# Shaping an antibody around a helix end in CHCHD7

The target is coiled-coil-helix-coiled-coil-helix domain-containing protein 7 (CHCHD7), from Sauria: MTLHRGVIFKVPPQTNIFMPRKLQRLRDHDINPCLVEADASSKCMDKNNYNRDACTLYFLKYKSCKKFWNGIVMQRRKDGIKPDMPTAEEREKILASIGRIPY

The starting binder is an antibody Fv: VH: QVQLVQSGAEVKKPGASVKVSCKGSGYNFGRHATHWVRQAPGQRLEWIGEIIANIRLIKYNQKFKGRVTLTVDISASTAYMELSSLRSEDTAVYYCARLKSLYTTAPEIWGQGTLVTVSS VL: DVVMTQSPLSLPVTPGEPASISCRSSQSLLDVSGNNWLNWYLQKPGQSPQLLIYGASNRASGVPDRFSGSGSGTDFTLKISRVEAEDVGVYYCMQLFGDPITFGQGTKVEIK

Folding the sequences together gives this model.
């Protein structure tokens, strides 16, 4: 959930994910593994009247997130695993296996 | 319950290598990050790296770049840490661990530690 | 590297009295979802580290409720409401948000 945000709703304590607007959010989740980071960047820009310098940390996090998941895709291609981009559920399991945010 | 049991103490000369094993009963090393941490006498804990075999993720503390190799033998339920080009400052107790975080449901487990002594 | 700084480094206590240990990080440990990536450990003499608190405030299984963690961002506190003799040892904070994972210097808690 913390990684899932096909929905914009209150994050329950240590729970569960992305429920309203499910059709749009499902497609976003399967395509963009970095939705949370993108949303954080957008919120920072909104709060700061679109001053990019105030939001540099958020842009770096988003870039690092994309780099990490691209690495996972490249490894899955080498291993013959499909789909290349893990589904939102698979990405949650990968992050749980790591036990921390790797980006 | 689940335990991590490490290989015994080792005494090495500077320039040699050491390979510490970490055998885990009752769980799959491929599903969890195995962390390696050391503690020199009287010093703070120092993270060496982590490995998750199933997704081929290996991270090293850059302090040890080029000297440390982490591996896992899933069928033997054993993780290994090899440290090469040993120096006297590498004298420490080496631990393997599965760390608990907000993302994990499995409990935290530490091995008993392996003393590695590097002396001239 | 994220530098973790503990205070005090030595903490003599009287059994039954409260104790408080501070940990500060050189960078925020708060993620975009509002979670703090900070663990507290106790290392008793001759033993492996033992997890007390994860995520800044969550007690690990089997840890007595006299242990509590609080704080956010860069400032964190471990409290022991009533210190017992078995609580002696070195306490460490650890961050697992940045790479590498780093630990504080340790706070030695001992009975005076």
């Amino acid at each position: 959930m913390t990684l899932h945000r096909g929905v914009i709703f209150k994050v329950p304590p240590q729970t569960n994910i992305f429920m309203p607007r499910k059709l749009q959010r499902l497609r976003d989740h399967d395509i963009n593994p970095c939705l949370v980071e993108a949303d954080a960047s957008s919120k920072c820009m909104d709060k700061n009247n679109y001053n990019r310098d105030a939001c540099t940390l958020y842009f770096l996090k988003y870039k690092s997130c994309k780099k990490f998941w691209n690495g996972i895709v490249m490894q899955r291609r080498k291993d013959g695993i499909k789909p290349d981009m893990p589904t939102a559920e698979e990405r949650e399991k990968i992050l749980a296996s790591i036990g921390r945010i790797p980006y | 319950q689940v335990q991590l049991v490490q290989s015994g103490a080792e005494v090495k000369k500077p320039g040699a290598s050491v390979k510490v094993s970490c055998k885990g009963s009752g769980y799959n090393f491929g599903r969890h990050a195995t962390h390696w941490v050391r503690q020199a006498p009287g010093q703070r804990l120092e993270w060496i790296g982590e490995i998750i075999a199933n997704i081929r993720l290996i991270k090293y503390n850059q302090k040890f770049k080029g000297r440390v190799t982490l591996t896992v033998d899933i069928s033997a339920s054993t993780a290994y840490m090899e440290l090469s080009s040993l120096r006297s400052e590498d004298t420490a107790v080496y631990y393997c661990a599965r760390l608990k975080s907000l993302y994990t449901t499995a409990p935290e487990i530490w091995g008993q530690g392996t003393l590695v002594t590097v002396s001239s | 590297d994220v530098v973790m700084t503990q205070s005090p480094l030595s903490l003599p206590v009287t059994p039954g009295e409260p104790a408080s240990i501070s940990c500060r990080s050189s960078q925020s440990l708060l993620d975009v979802s509002g979670n703090n990536w900070l663990n507290w450990y106790l290392q008793k003499p001759g033993q492996s580290p033992q997890l007390l608190i994860y995520g800044a405030s969550n007690r690990a299984s089997g840890v007595p409720d006299r242990f509590s963690g609080s704080g956010s961002g860069t400032d964190f506190t471990l409290k022991i409401s009533r210190v017992e003799a078995e609580d002696v040892g070195v306490y460490y904070c650890m961050q697992l948000f940045g790479d590498p994972i780093t630990f504080g210097q340790g706070t030695k808690v001992e009975i005076k």

The site centres on the end of a target helix, L95 to I98, and the loop after it, G99 to I101. The binder's VH loops cover the helix end, while VH E50 and VL D99 both form salt bridges with target R100. At the edges, VH reaches target Q75 and D79, and VL reaches target V36 and K61.

Binder residues carry a VH or VL label, and numbering is sequential along each chain. Every structure and binding outcome here is computed, and none is measured.

## The first VH loop and third VL loop

Step 1. Would the binder bind better or worse after VH H32Y/VL F97Y?

Result: Better, by prediction, and this becomes the working design. VL Y97 keeps the phenylalanine's packing against target K61, adds a backbone hydrogen bond to it and reaches target I101. VH Y32, like the histidine, only grazes target S97. The binder shifts, gaining a hydrogen bond from VH H35 to the target I98 backbone and easing VH K59 away from like-charged target R100, though it loses a hydrogen bond to target P102. Neither replacement can be credited alone.

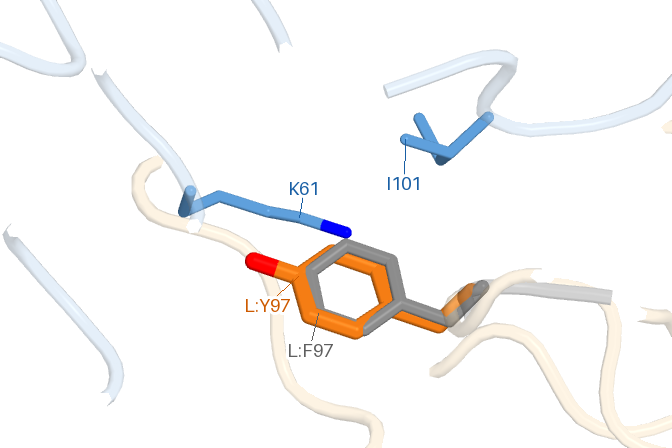
VL F97Y with target K61 and I101, showing the old side chain in gray, the new one in orange and the target in blue. In every panel, a dashed line is a polar contact in that particular model; the text follows the consensus of the predictions, so the two can differ.

Step 2. What is the expected binding outcome of VH Y32T?

Result: Probably much weaker binding, so the tyrosine stays. With a small, branched threonine here, the binder cannot be placed reliably on the target. The ring's faint contact with target S97 does not explain this; it may instead support its own loop.

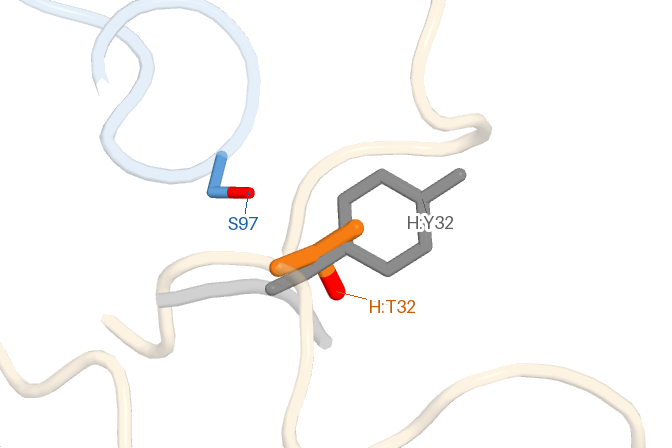
VH Y32T beside target S97, with the variant laid onto the earlier pose.

## Charged residues around the site

Step 3. What is the net effect on binding of VH R56Y/K59L?

Result: A large predicted loss, and the pair is dropped. In the working design, VH R56 lies against target Q75 and forms a salt bridge with target D79, while VH K59 hardly meets target R100. The variant has no dependable binding geometry. Tyrosine cannot replace the arginine's charge, a plausible cause, although VH L59 may contribute.

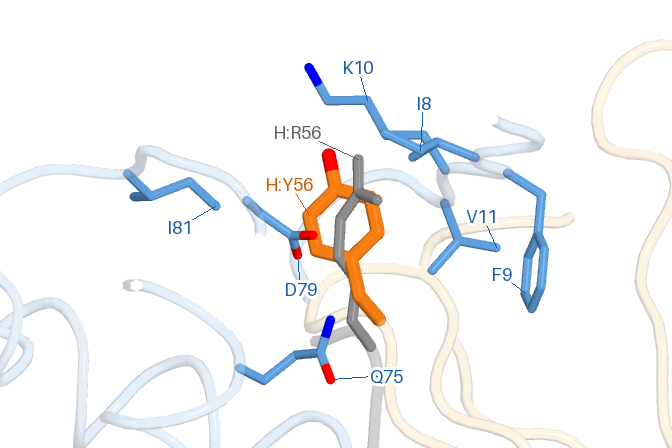
VH R56Y among target residues including Q75, D79 and I81.

Step 4. Would the binder bind better or worse after VH K100D?

Result: Worse, the prediction suggests, so the lysine remains. This residue in the third VH loop only brushes target G99, whereas aspartate forms a salt bridge with target R5. The binder also moves, making further contacts with that arginine but bringing VH K59 near target R100 again. That repulsion may offset the new attraction.

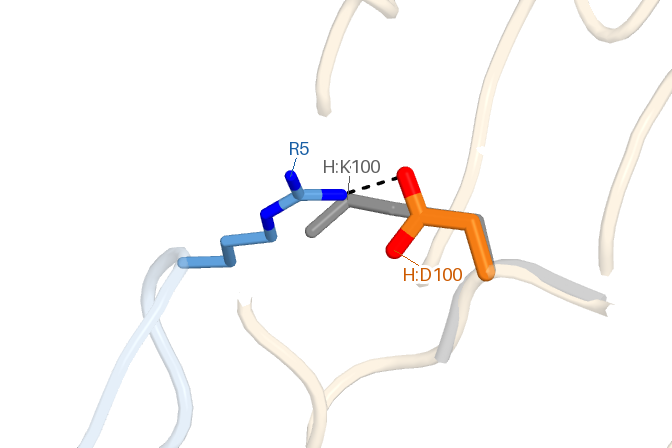
VH K100D beside target R5, with the old binder laid onto the new pose.

Step 5. What is the expected binding outcome of VL L96I/D99E?

Result: Probably diminished binding, and neither replacement is kept. The longer VL E99 preserves the salt bridge to target R100. VL I96 still rests against that arginine but lacks the leucine's backbone hydrogen bond with target I101. As the binder shifts, it gains some packing elsewhere, while VH H35 loses its hydrogen bond to target I98. Even conservative changes seem able to upset the fit around this loop.

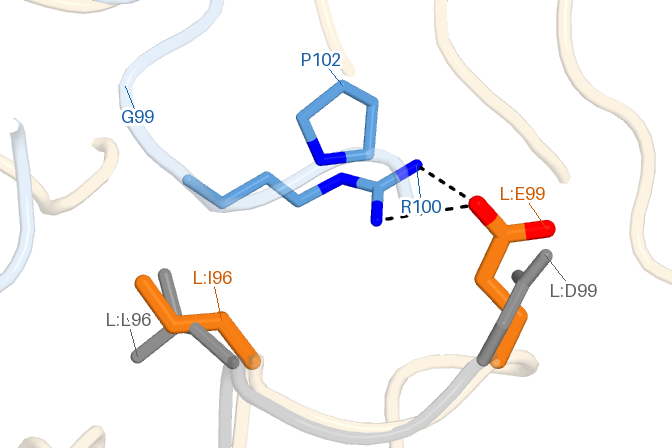
VL L96I/D99E with target G99, R100 and P102, the old binder laid onto the new pose.

## The loops facing the target helices

Step 6. What is the net effect on binding when the working design takes VH I55P?

Result: A predicted net gain, which is carried forward. Isoleucine at this spot in the second VH loop contacts target I94. In a shifted pose, proline touches both target I72 and I94, spanning two helices. Its compact ring suits these nonpolar neighbours, and its restricted backbone may also steady the loop.

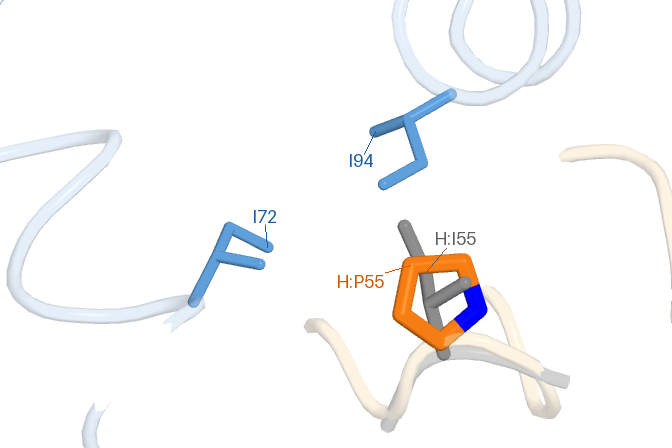
VH I55P with target I72 and I94.

Step 7. Would the binder bind better or worse after VH Y32P?

Result: Far worse, as modelled, so the tyrosine stays. Its light touch on target S97 gives way to a complex with no trustworthy arrangement. Proline could distort the backbone next to VH A33, which hydrogen bonds to that serine. Since threonine also fares badly, however, loss of the aromatic ring is the simpler inference.

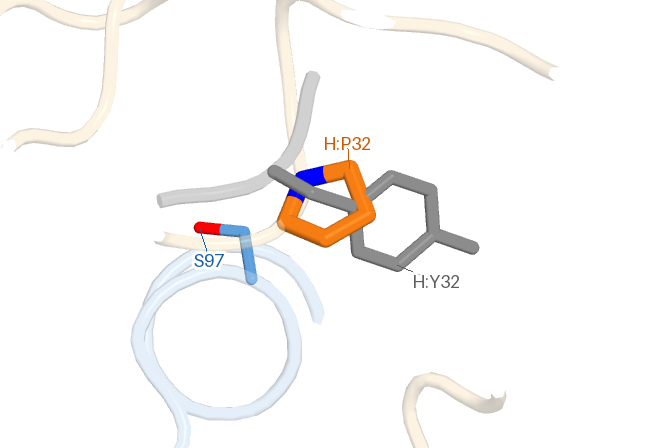
VH Y32P beside target S97, with the variant laid onto the earlier pose.

Step 8. What is the expected binding outcome of VH P55L/R56S?

Result: Probably greatly diminished binding, and the working design stands. The pair removes the proline that meets target I72 and I94 and the arginine lying along target Q75, and no convincing complex emerges. A looser loop, serine's short reach or the missing charge could each be responsible.

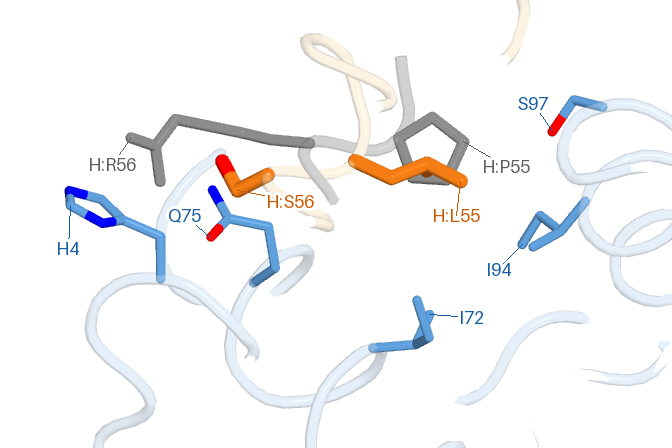
VH P55L/R56S among target residues including I72, Q75 and I94.

Step 9. What is the net effect on binding of VH I52L/VL V32W?

Result: A computed net gain, and both replacements join the working design. In the first VL loop, valine reaches only target V36, while tryptophan's broad ring covers target V36, A40 and Y58. VH L52 settles against target S97, which the isoleucine only skimmed. Backbone hydrogen bonds also appear from VH R31 to target S97 and from VH R56 to target Q75. Fuller packing is a likely reason, though the two contributions are not separated.

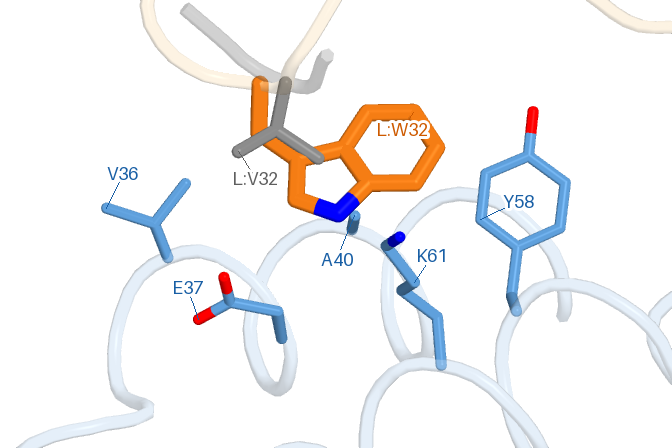
VL V32W among target residues including V36, A40 and Y58.

## The helix end and its adjoining loop

Step 10. Would the binder bind better or worse after VH S101L/Y103I?

Result: Much worse, by prediction, and both are set aside. VH Y103 lies across target L95 and A96, but isoleucine manages only a glancing contact with target E92. VH S101 sits against target G99, whereas the bulkier leucine meets target A96 instead. VH E50 also loses its packing on target R100, and VL L96 its backbone hydrogen bond with target I101. The helix end may prefer a small residue paired with a broad ring.

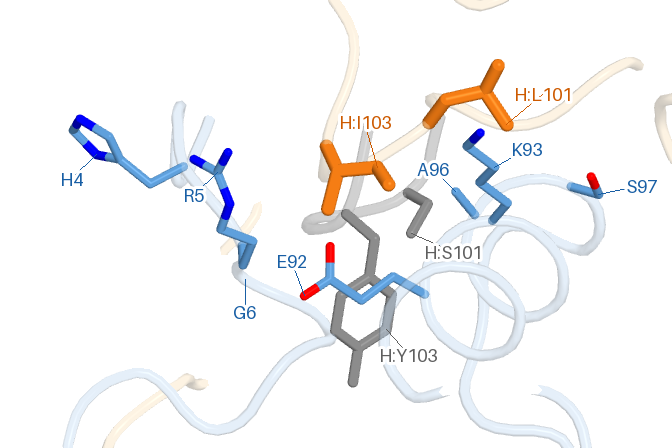
VH S101L/Y103I near target E92, K93, A96 and S97, the old binder laid onto the new pose.

Step 11. What is the expected binding outcome of VH A33L?

Result: Probably far weaker binding, so alanine is retained. VH A33 makes a backbone-to-backbone hydrogen bond with target S97 and nestles against target I98. The leucine variant finds no reliable placement, presumably because such a close approach leaves little room for a larger side chain.

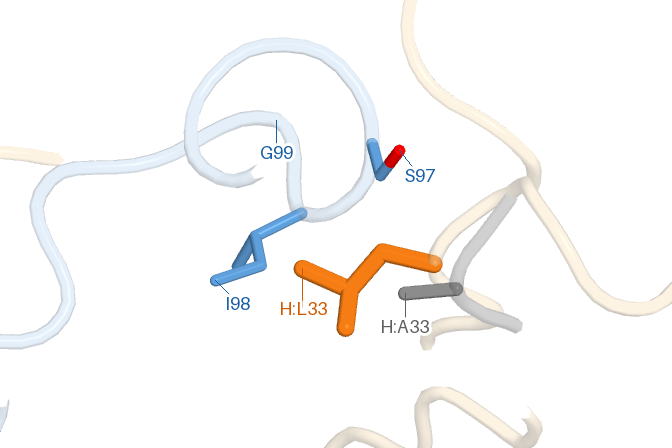
VH A33L with target S97, I98 and G99, the variant laid onto the earlier pose.

Step 12. What is the net effect on binding of VH P55I/VL D99P?

Result: A large modelled loss, and neither is adopted. VL P99 still touches target R100 but cannot form the aspartate's salt bridge. VH I55 keeps contact with target I72 and I94 and adds target I98, yet the binder shifts and VH L57 leaves target F68 and I72. Reversing step 6 and removing a charge partner may both be costly.

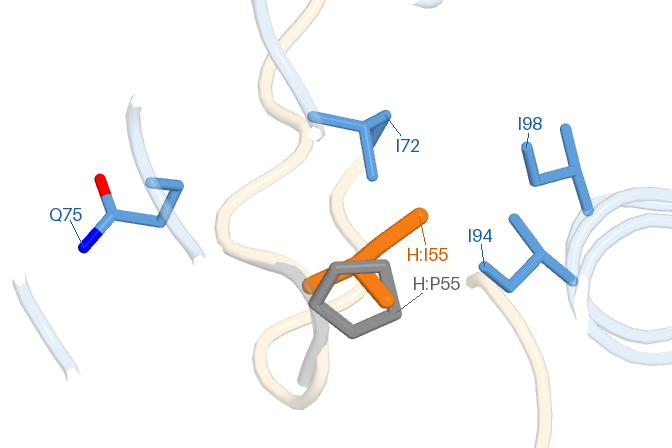
VH P55I with target I72, Q75, I94 and I98.

Step 13. Would the binder bind better or worse after VL W32Y/L96E?

Result: Far worse, according to the prediction, so nothing changes. VL W32 covers target V36, A40 and Y58, while VL L96 leans on target R100 and hydrogen bonds to the target I101 backbone. The variant's pose is too uncertain to read. Tyrosine offers less surface, and glutamate may crowd negative charge around an arginine that already has two acidic partners.

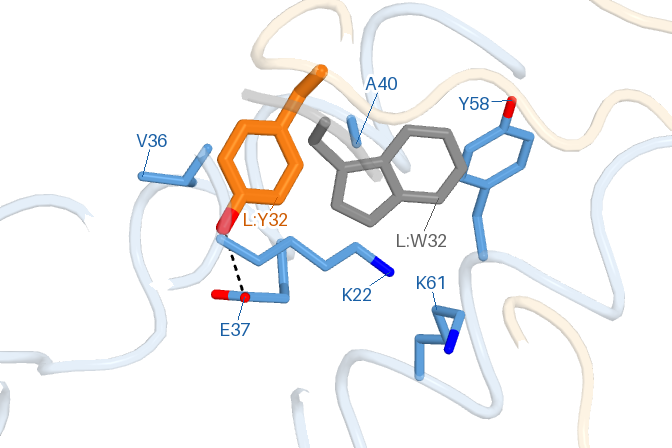
VL W32Y among target residues including V36, A40 and Y58.

Step 14. What is the expected binding outcome of VH L52I/VL I101L?

Result: Probably diminished binding, and the pair is not kept. VH I52 still contacts target S97, VL L101 still contacts target R100, and VL W32 even gains target K61. These contacts do not explain the decline, though side-chain branching may matter at either position.

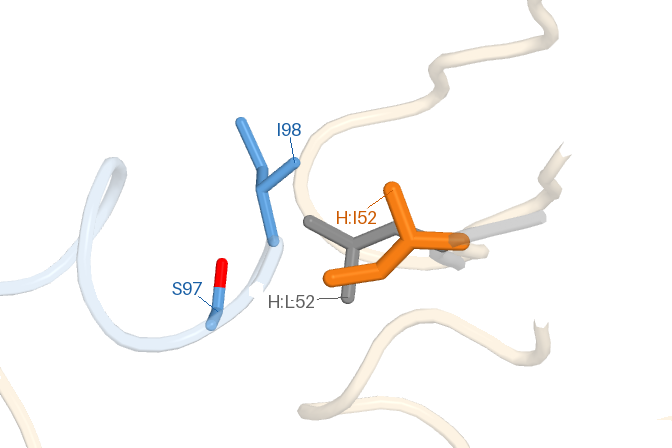
VH L52I with target S97 and I98.

## The VH side of the interface

Step 15. What is the net effect on binding when the working design takes VH T104I?

Result: A predicted net loss, so threonine stays. Both side chains rest on target A96, and the more hydrophobic one gains no new partner. Elsewhere, VH H35 stops packing against target R100, and VH R56 loses its hydrogen bond to target Q75 and salt bridge with target D79. The extra bulk may subtly disturb the wider fit.

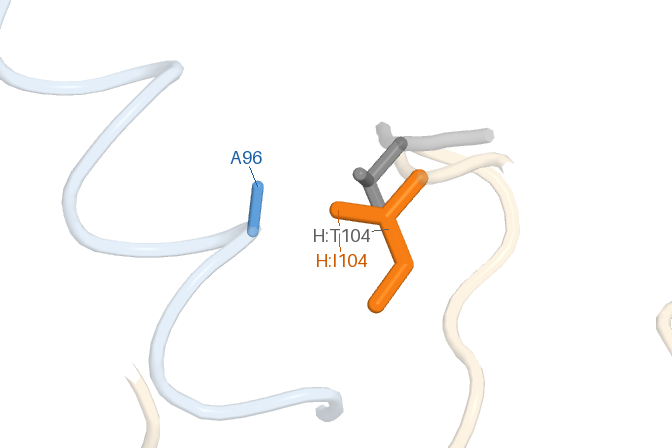
VH T104I beside target A96.

Step 16. Would the binder bind better or worse after VH R56N/K59D?

Result: Much worse, as computed, and the working design is unchanged. Asparagine is shorter than the arginine lying along target Q75 and cannot form its salt bridge with target D79. An acid might seem attractive where VH K59 grazes target R100, but the variant yields no credible complex. As in step 3, either lost positive charge could matter.

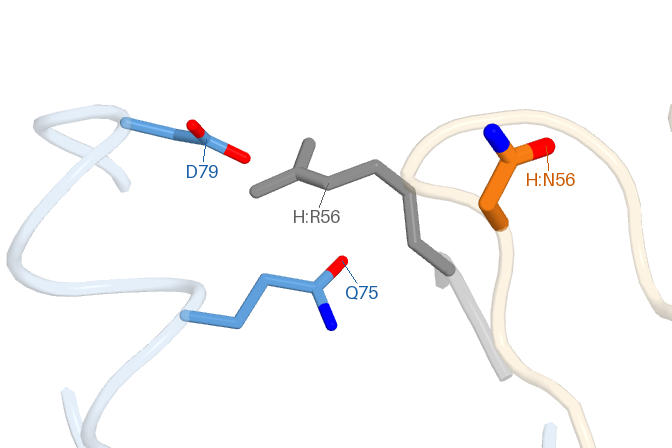
VH R56N with target Q75 and D79, the variant laid onto the earlier pose.

## The whole interface

The best design carries VH H32Y/I52L/I55P and VL V32W/F97Y. It is predicted to bind far better than the start, with moderate confidence in its modelled interface.

Its sequence is: VH: QVQLVQSGAEVKKPGASVKVSCKGSGYNFGRYATHWVRQAPGQRLEWIGEILANPRLIKYNQKFKGRVTLTVDISASTAYMELSSLRSEDTAVYYCARLKSLYTTAPEIWGQGTLVTVSS VL: DVVMTQSPLSLPVTPGEPASISCRSSQSLLDWSGNNWLNWYLQKPGQSPQLLIYGASNRASGVPDRFSGSGSGTDFTLKISRVEAEDVGVYYCMQLYGDPITFGQGTKVEIK

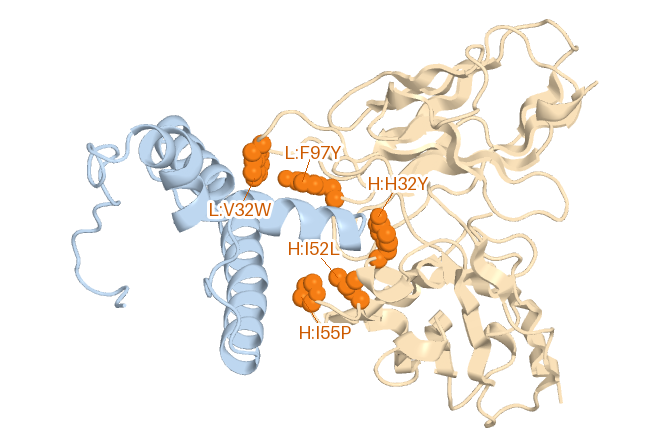
The whole final complex, with the target in pale blue, the binder in pale orange and side chains that differ from the start as orange spheres.

At the centre of this site, the predictions favor enclosing target R100 with two acids, VH E50 and VL D99, and with packing from VH H35, VH W47, VL L96 and VL I101. Against the helix end, they favor a small VH A33 beside an aromatic VH Y32, together with VH L52 and the small, aromatic and polar combination of VH S101, Y103 and T104.

At the edges, they favor VH P55 and L57 on the nonpolar target helices, and the long, positive VH R56 toward target Q75 and D79. Broad rings appear to suit the VL side, with VL W32 over target V36, A40 and Y58, and VL Y97 against target K61 and I101.

The clearest things to avoid, each tested alone, are losing the aromatic ring at VH 32, adding bulk at VH 33 or VH 104, and reversing the charge at VH 100. The predictions also disfavor every variant that replaces VH R56, VL L96 or VL D99, although that evidence comes only from paired replacements.